# Side-chain swaps in a nanobody against a bacterial PemK family transcriptional regulator

Target, the PemK family protein: MAGLICRGEIRWYKFSKPDKKRPVLVLTRATHIEYLKTVTVAPITSAIREVPSQVHLSIEDGLQNDCVVNLDHLRTVEKSHLGSLIATLSNDRLVEIKIAILYALGF

Starting nanobody: QVQLVESGGGSVQAGGSLRLSCAASGTTDLRVYEGWFRQAPGKEREGVAALNLISGKTYYADSVKGRFTVSLDNAKNTVYLQMNSLKPEDTALYYCAASLGAFYNRLSPSLYEYWGQGTQVTVSA

The two are predicted to dock like this:
């Protein structure tokens, strides 16, 4: 059975250019996500800059290394390109993500 | 913008207790961390304690673990630093500070954007 894609999930994402798998955080709200062809994600990267638009992740979040979610680089991607589940962020972590999104977008 | 006002400093004998308060005002709902920092004469400002305002998790410098406790009163937008078993080496100007970022280095002064003016703590032998 194919699992539902849910907000807060960290999944592998296969970029078509370059052909490389990278982790992404799923941001699109749960309402209607099953009907959408595309979702909004934020990339996860090891290029840590300690700015408010990045949220630090670690082994405590289910990642193998220290890394950051980069909210300056929000992307719309095809759902079919989302891969296997790596981890799911807690609700508290998603509040931190919200604050970083508001900062990155200037709200 | 966030404004921070410390209070509760004073003089106390070694082994005594003090409670510092940090009242926040302005646009306070977008903060991730509030931290306590201190600076003794001739020394660099150092991190003492931090509180994640969302999760309630706390972080302490090794020199104060077990003696200091940070807590939050959401209704008053006020963070407290309870300082017990005070030592002369705790003498310093104490600052509260706030950060918008979900950082790993929670006790680093360079990662905090908003600062209070400080409150003096003096611990006599």
């Amino acid at each position: 059975m194919a699992g539902l894609i849910c907000r807060g999930e960290i999944r592998w994402y296969k970029f078509s250019k370059p052909d490389k798998k990278r982790p992404v955080l799923v941001l699109t709200r749960a309402t209607h996500i099953e009907y959408l062809k595309t979702v909004t994600v934020a990339p996860i990267t090891s290029a840590i800059r300690e700015v408010p638009s990045q949220v630090h992740l670690s082994i405590e979040d289910g990642l193998q290394n220290d890394c950051v979610v980069n909210l300056d680089h929000l992307r719309t991607v095809e759902k079919s390109h989302l891969g296997s589940l790596i981890a799911t962020l807690s609700n508290d972590r998603l509040v931190e993500i919200k604050i970083a999104i508001l900062y990155a977008l200037g709200f | 913008q966030v404004q921070l006002v410390e209070s509760g400093g004073g003089s106390v004998q070694a082994g005594g207790s003090l409670r510092l308060s940090c009242a926040a005002s302005g646009t306070t709902d977008l903060r991730v961390y509030e931290g306590w920092f201190r600076q003794a004469p001739g020394k660099e400002r150092e991190g003492v304690a931090a509180l994640n305002l969302i999760s309630g998790k706390t972080y302490y410098a090794d020199s104060v673990k077990g003696r200091f406790t940070v807590s939050l009163d959401n209704a008053k937008n006020t963070v407290y630093l309870q300082m017990n078993s005070l030592k002369p080496e705790d003498t310093a100007l104490y600052y509260c500070a706030a950060s918008l970022g979900a950082f790993y280095n929670r006790l680093s002064p360079s990662l905090y954007e908003y600062w209070g003016q400080g409150t003096q703590v003096t611990v006599s032998a």

The site spanned a helical face of the target (including Asp92, Glu96, Ile99 and Tyr103), a strand (Gln54 to His56) and a loop (Glu50 to Pro52). The nanobody's CDR1 and CDR2 faced the helical side, while CDR3 extended across the strand and loop. Numbering is sequential along each chain and follows no antibody scheme.

All structures and binding effects described here were computed, not measured. Each mutant was built on and compared with the template, meaning the best design up to that point.

## 1. V32H and F103N

These swaps amounted to a large downgrade in predicted binding. In the template, CDR1 Val32 lay against target Glu96 and Ile99, and CDR3 Phe103 covered target Glu50, Val51 and Pro52. The mutant could not be placed reliably, perhaps because both hydrophobic contacts had turned polar.

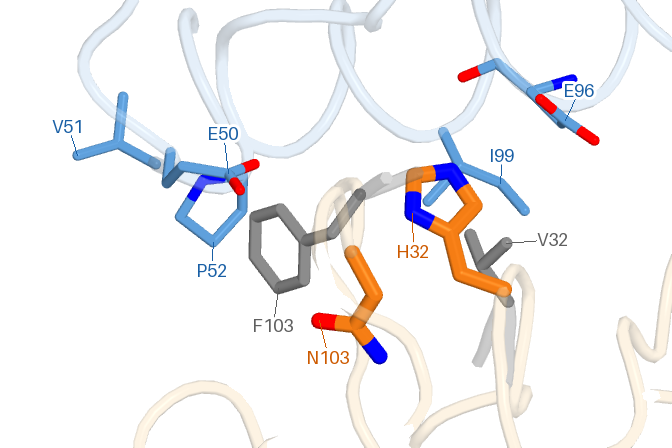
V32H and F103N overlaid on the template's pose, with old side chains gray, new ones orange, and target Glu50, Val51, Pro52, Glu96 and Ile99 blue. Each close-up shows one of several predicted models, with close polar atoms joined by dashes; some don't hold up in repeat predictions, and the text doesn't count them.

## 2. I54L and G101D

This pair produced far weaker predicted binding. CDR2 Ile54 had rested on target Asp92, Val95 and Glu96, while CDR3 Gly101 grazed target Pro52. No dependable pose emerged. Altered branching, lost glycine flexibility or added negative charge could each have contributed.

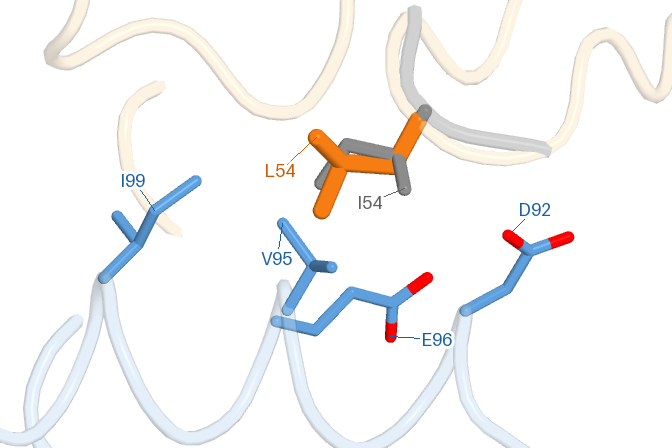
I54L overlaid on the template's pose near target Asp92, Val95, Glu96 and Ile99.

## 3. L100I

As a result of L100I, predicted affinity increased. CDR3 Leu100 had contacted target Tyr103; isoleucine kept that contact and also engaged target Pro52. Branching nearer the backbone apparently suited these two rings. This mutant became the template.

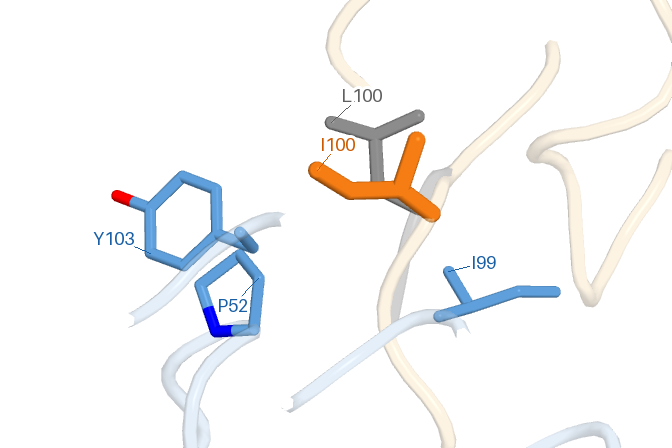
L100I beside target Pro52, Ile99 and Tyr103.

## 4. S55R and F103Y

Our model estimated that these swaps boosted binding. CDR2 Ser55 had only brushed target Asp92, whereas arginine formed a salt bridge with target Glu96 and lay against target Arg93 despite their like charges. Binder Tyr103 preserved phenylalanine's loop contacts, and binder Tyr104 gained one with target Asp66. The salt bridge was a plausible cause, although neither swap was tested alone. Both were carried forward.

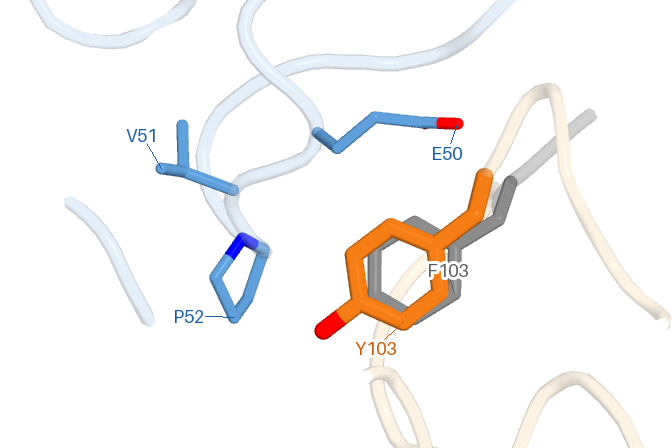
F103Y beside target Glu50, Val51 and Pro52.

## 5. R106E

R106E was a severe setback for predicted binding. CDR3 Arg106 had made only marginal contact with target His56, and glutamate made no lasting contact. However, neighbouring Tyr104 and Asn105 lost their backbone hydrogen bonds to target Glu50, and Tyr104 left target Asp66. Charge reversal near this acidic surface may have displaced the loop. The template was kept.

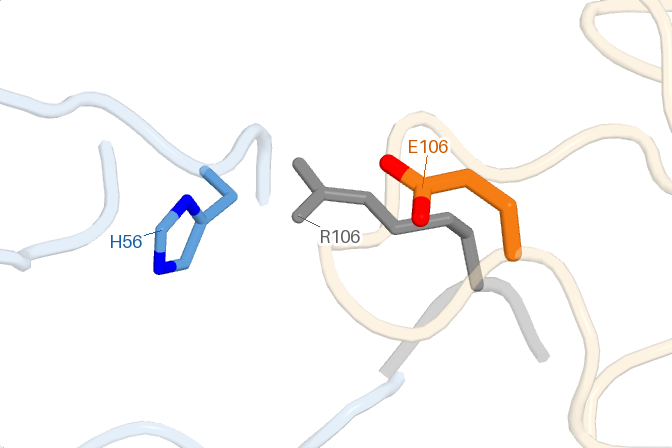
R106E near target His56.

## 6. A102L and R106S

Together, these swaps gave much weaker modelled binding. CDR3 Ala102 had nestled against target Val55 and Glu96, with a backbone-to-backbone hydrogen bond to target His56. The mutant's pose was uncertain. Leucine may have been too bulky, but losing the binder's Arg106 could also have mattered.

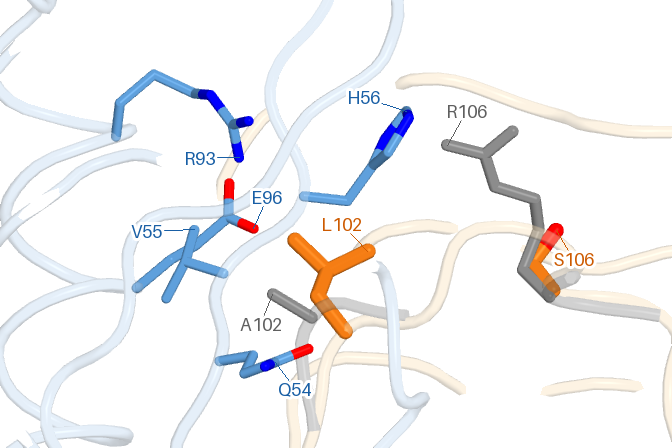
A102L and R106S overlaid on the template's pose near target Val55, His56 and Glu96.

## 7. I54N and K57R

With these CDR2 swaps, predicted affinity decreased. Asn54 retained only target Val95 among isoleucine's partners, and binder Arg55 lost its salt bridge to target Glu96. Arg57 still paired with target Glu60, as lysine had, making the reduced packing at position 54 the likelier cause. Neither swap was kept.

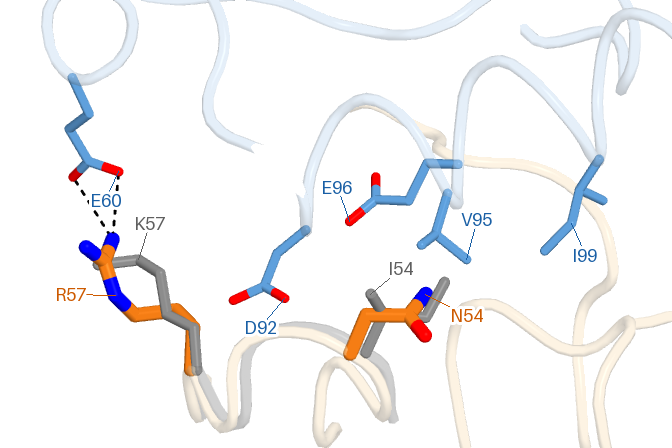
I54N and K57R near target Glu60, Asp92, Val95 and Glu96.

## 8. N52I and A102K

Our model estimated that this pair greatly diminished binding. CDR2 Asn52, hydrogen-bonded to target Glu96 in the starting design, only skimmed it in the template. The mutant had no trustworthy pose. Lysine, like leucine, may have crowded the space at binder position 102, although isoleucine's share remained unknown.

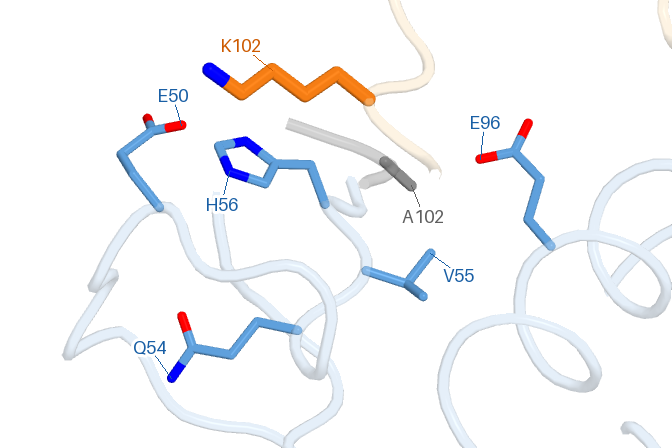
A102K near target Glu50, Val55, His56 and Glu96.

## 9. N52Q and L111R

These swaps represented a steep drop in predicted binding. Binder Asn52 had lightly touched target Glu96, and CDR3 Leu111 had leaned on target Glu50. Arginine might have complemented that acid, yet no convincing pose was found, leaving the loss unexplained.

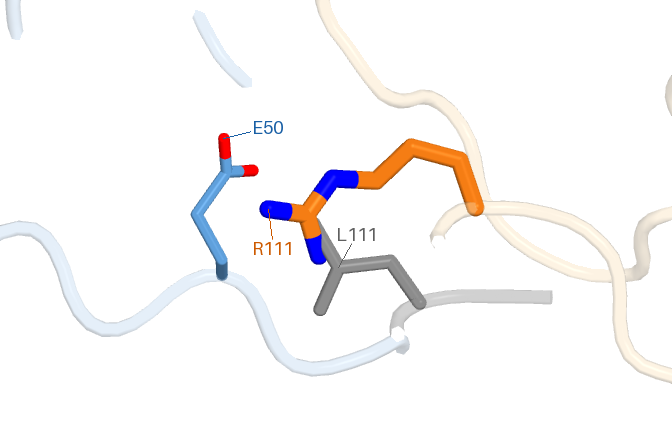
L111R near target Glu50.

## 10. I100Y and E113L

The outcome of these CDR3 swaps was far weaker predicted binding. Tyr100 merely grazed target Pro52, Ile99 and Tyr103, replacing isoleucine's firmer packing. Leu113 lost glutamate's faint contact with target Pro52. Binder Tyr104 also left target Asp66, and binder Asn105 lost a hydrogen bond to target Glu50, suggesting a wider loop disturbance. The template stood.

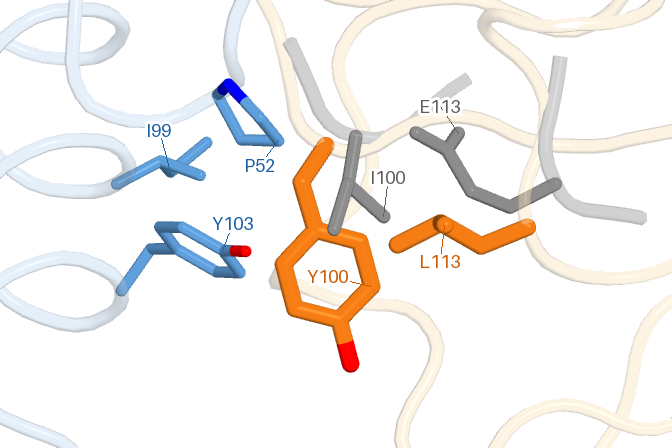
I100Y and E113L near target Pro52, Ile99 and Tyr103.

## 11. N52K and R55H

Following these CDR2 swaps, computed affinity fell. His55 contacted target Asp92 but lost arginine's salt bridge to target Glu96. Lys52 took over that bridge while also approaching the positive target Arg93. Moving the charge apparently did not replace what Arg55 had supplied, and both swaps were dropped.

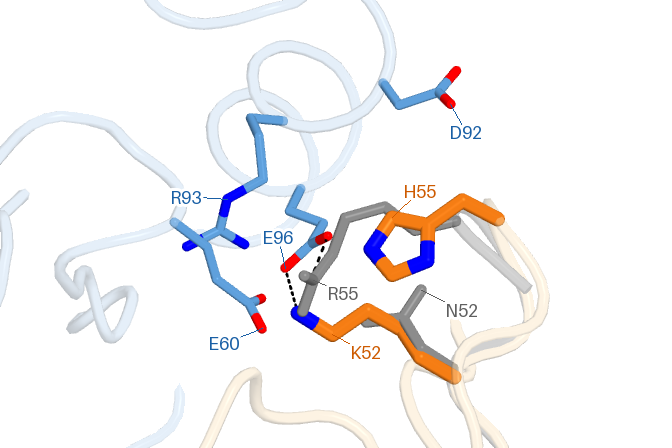
N52K and R55H near target Asp92, Arg93 and Glu96.

## 12. A102S and Y104R

Our model estimated that these CDR3 swaps strengthened binding. Ser102 kept alanine's contacts and added a hydrogen bond to target Glu96. Arg104 preserved tyrosine's backbone bond to target Glu50 and its packing against target His56, while turning the contact with target Asp66 into a salt bridge. Either new interaction with an acid could have helped. This mutant became the template.

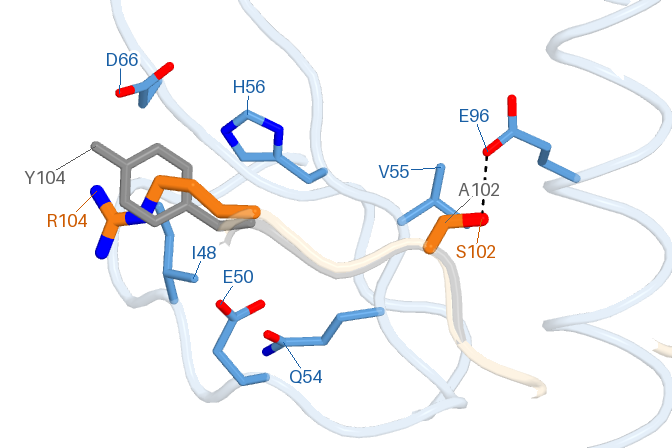
A102S and Y104R among target Glu50, Val55, His56, Asp66 and Glu96.

## 13. V32Y and K57N

This pair was a major downgrade for predicted binding. Binder Tyr32 kept valine's partners and added hydrogen bonding to the target backbone at Glu96 and Ala100. Binder Asn57, however, lost lysine's salt bridge to target Glu60. That loss was the visible cost, though a penalty from tyrosine's bulk could not be excluded. The template was unchanged.

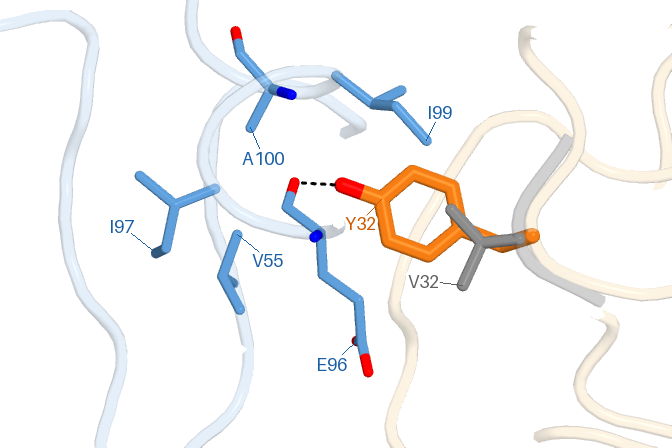
V32Y near target Glu96, Ile99 and Ala100.

## 14. R55T and L111A

These swaps yielded weaker predicted binding. Binder Thr55 retained target Asp92 but gave up arginine's contact with target Arg93 and its salt bridge to target Glu96. Binder Ala111 lost leucine's contact with target Glu50. Both side chains were probably too short, and neither was adopted.

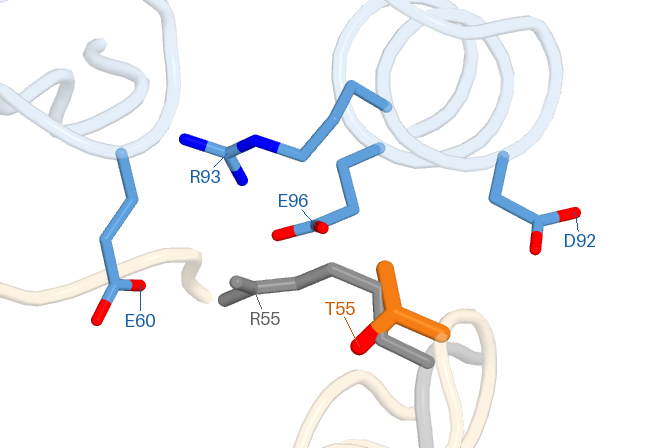
R55T near target Asp92, Arg93 and Glu96.

## 15. V32T and S102D

As a result of these swaps, predicted affinity decreased sharply. Binder Thr32 scarcely reached valine's partners, target Glu96 and Ile99. Binder Asp102 paired with target Arg93, but lost serine's hydrogen bonds and brought negative charge close to target Glu96, a probable source of repulsion. Elsewhere, binder Leu30 met target Leu102, binder Arg55 shifted its packing from target Arg93 to Glu96, and binder Leu111 left target Glu50. The template was retained.

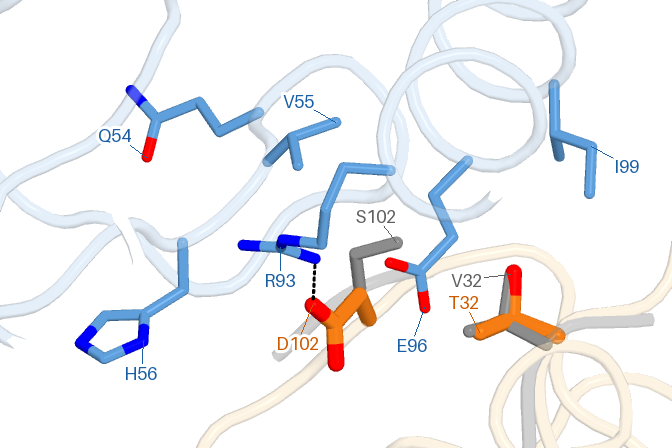
V32T and S102D near target His56, Arg93, Glu96 and Ile99.

## 16. E113D

Our model estimated that E113D left binding essentially unchanged. The shorter CDR3 aspartate lost glutamate's glancing contact with target Pro52, which apparently contributed little. The swap was not carried forward.

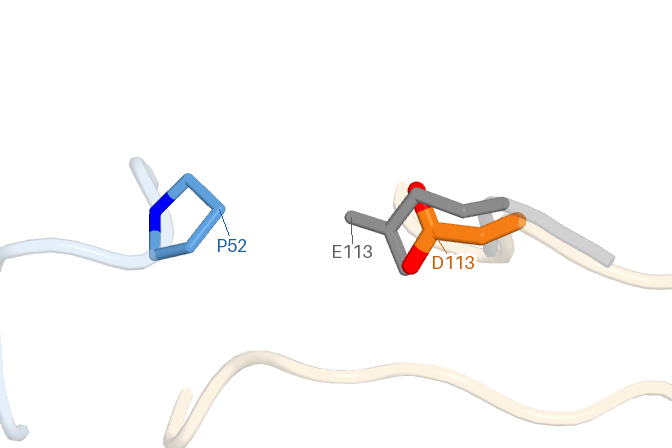
E113D near target Pro52.

## Final design and requirements of the site

The best design was mutant 12, carrying S55R, L100I, A102S, F103Y and Y104R. It was predicted to bind far better than the starting nanobody, and its interface was modelled with confidence.

Final nanobody: QVQLVESGGGSVQAGGSLRLSCAASGTTDLRVYEGWFRQAPGKEREGVAALNLIRGKTYYADSVKGRFTVSLDNAKNTVYLQMNSLKPEDTALYYCAASIGSYRNRLSPSLYEYWGQGTQVTVSA

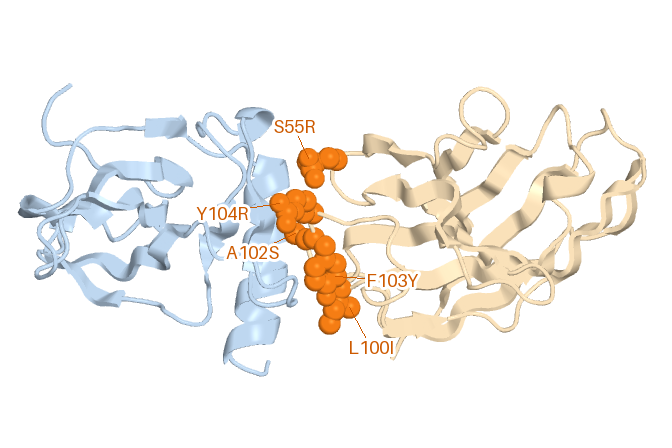
The final complex, with the target pale blue, the nanobody pale orange and side chains differing from the start as orange spheres.

The predictions favored positive side chains positioned to reach the target's acids: binder Arg55 for Glu96, Lys57 for Glu60 and Arg104 for Asp66. They also favored keeping binder Arg106, despite its minimal direct contact.

For packing, the predictions favored compact, branched hydrophobes: binder Val32 against target Glu96 and Ile99, Ile54 against target Val95 and its neighbours, and Ile100 between target Pro52 and Tyr103. An aromatic ring at binder position 103 covered the target loop, where binder Asn105 hydrogen-bonded to Glu50 and Leu111 lay against it. Binder position 102 appeared to need a small, uncharged residue that preserved the backbone bond to target His56, with serine also reaching target Glu96.

The predictions argued against bulk or charge at binder position 102, an acid at 106, shorter neutral residues at 55 or 57, and polar replacements for the hydrophobic contacts. Apart from the results at positions 100, 106 and 113, these preferences rested on paired swaps and modelled contacts, so their individual contributions remained inferences.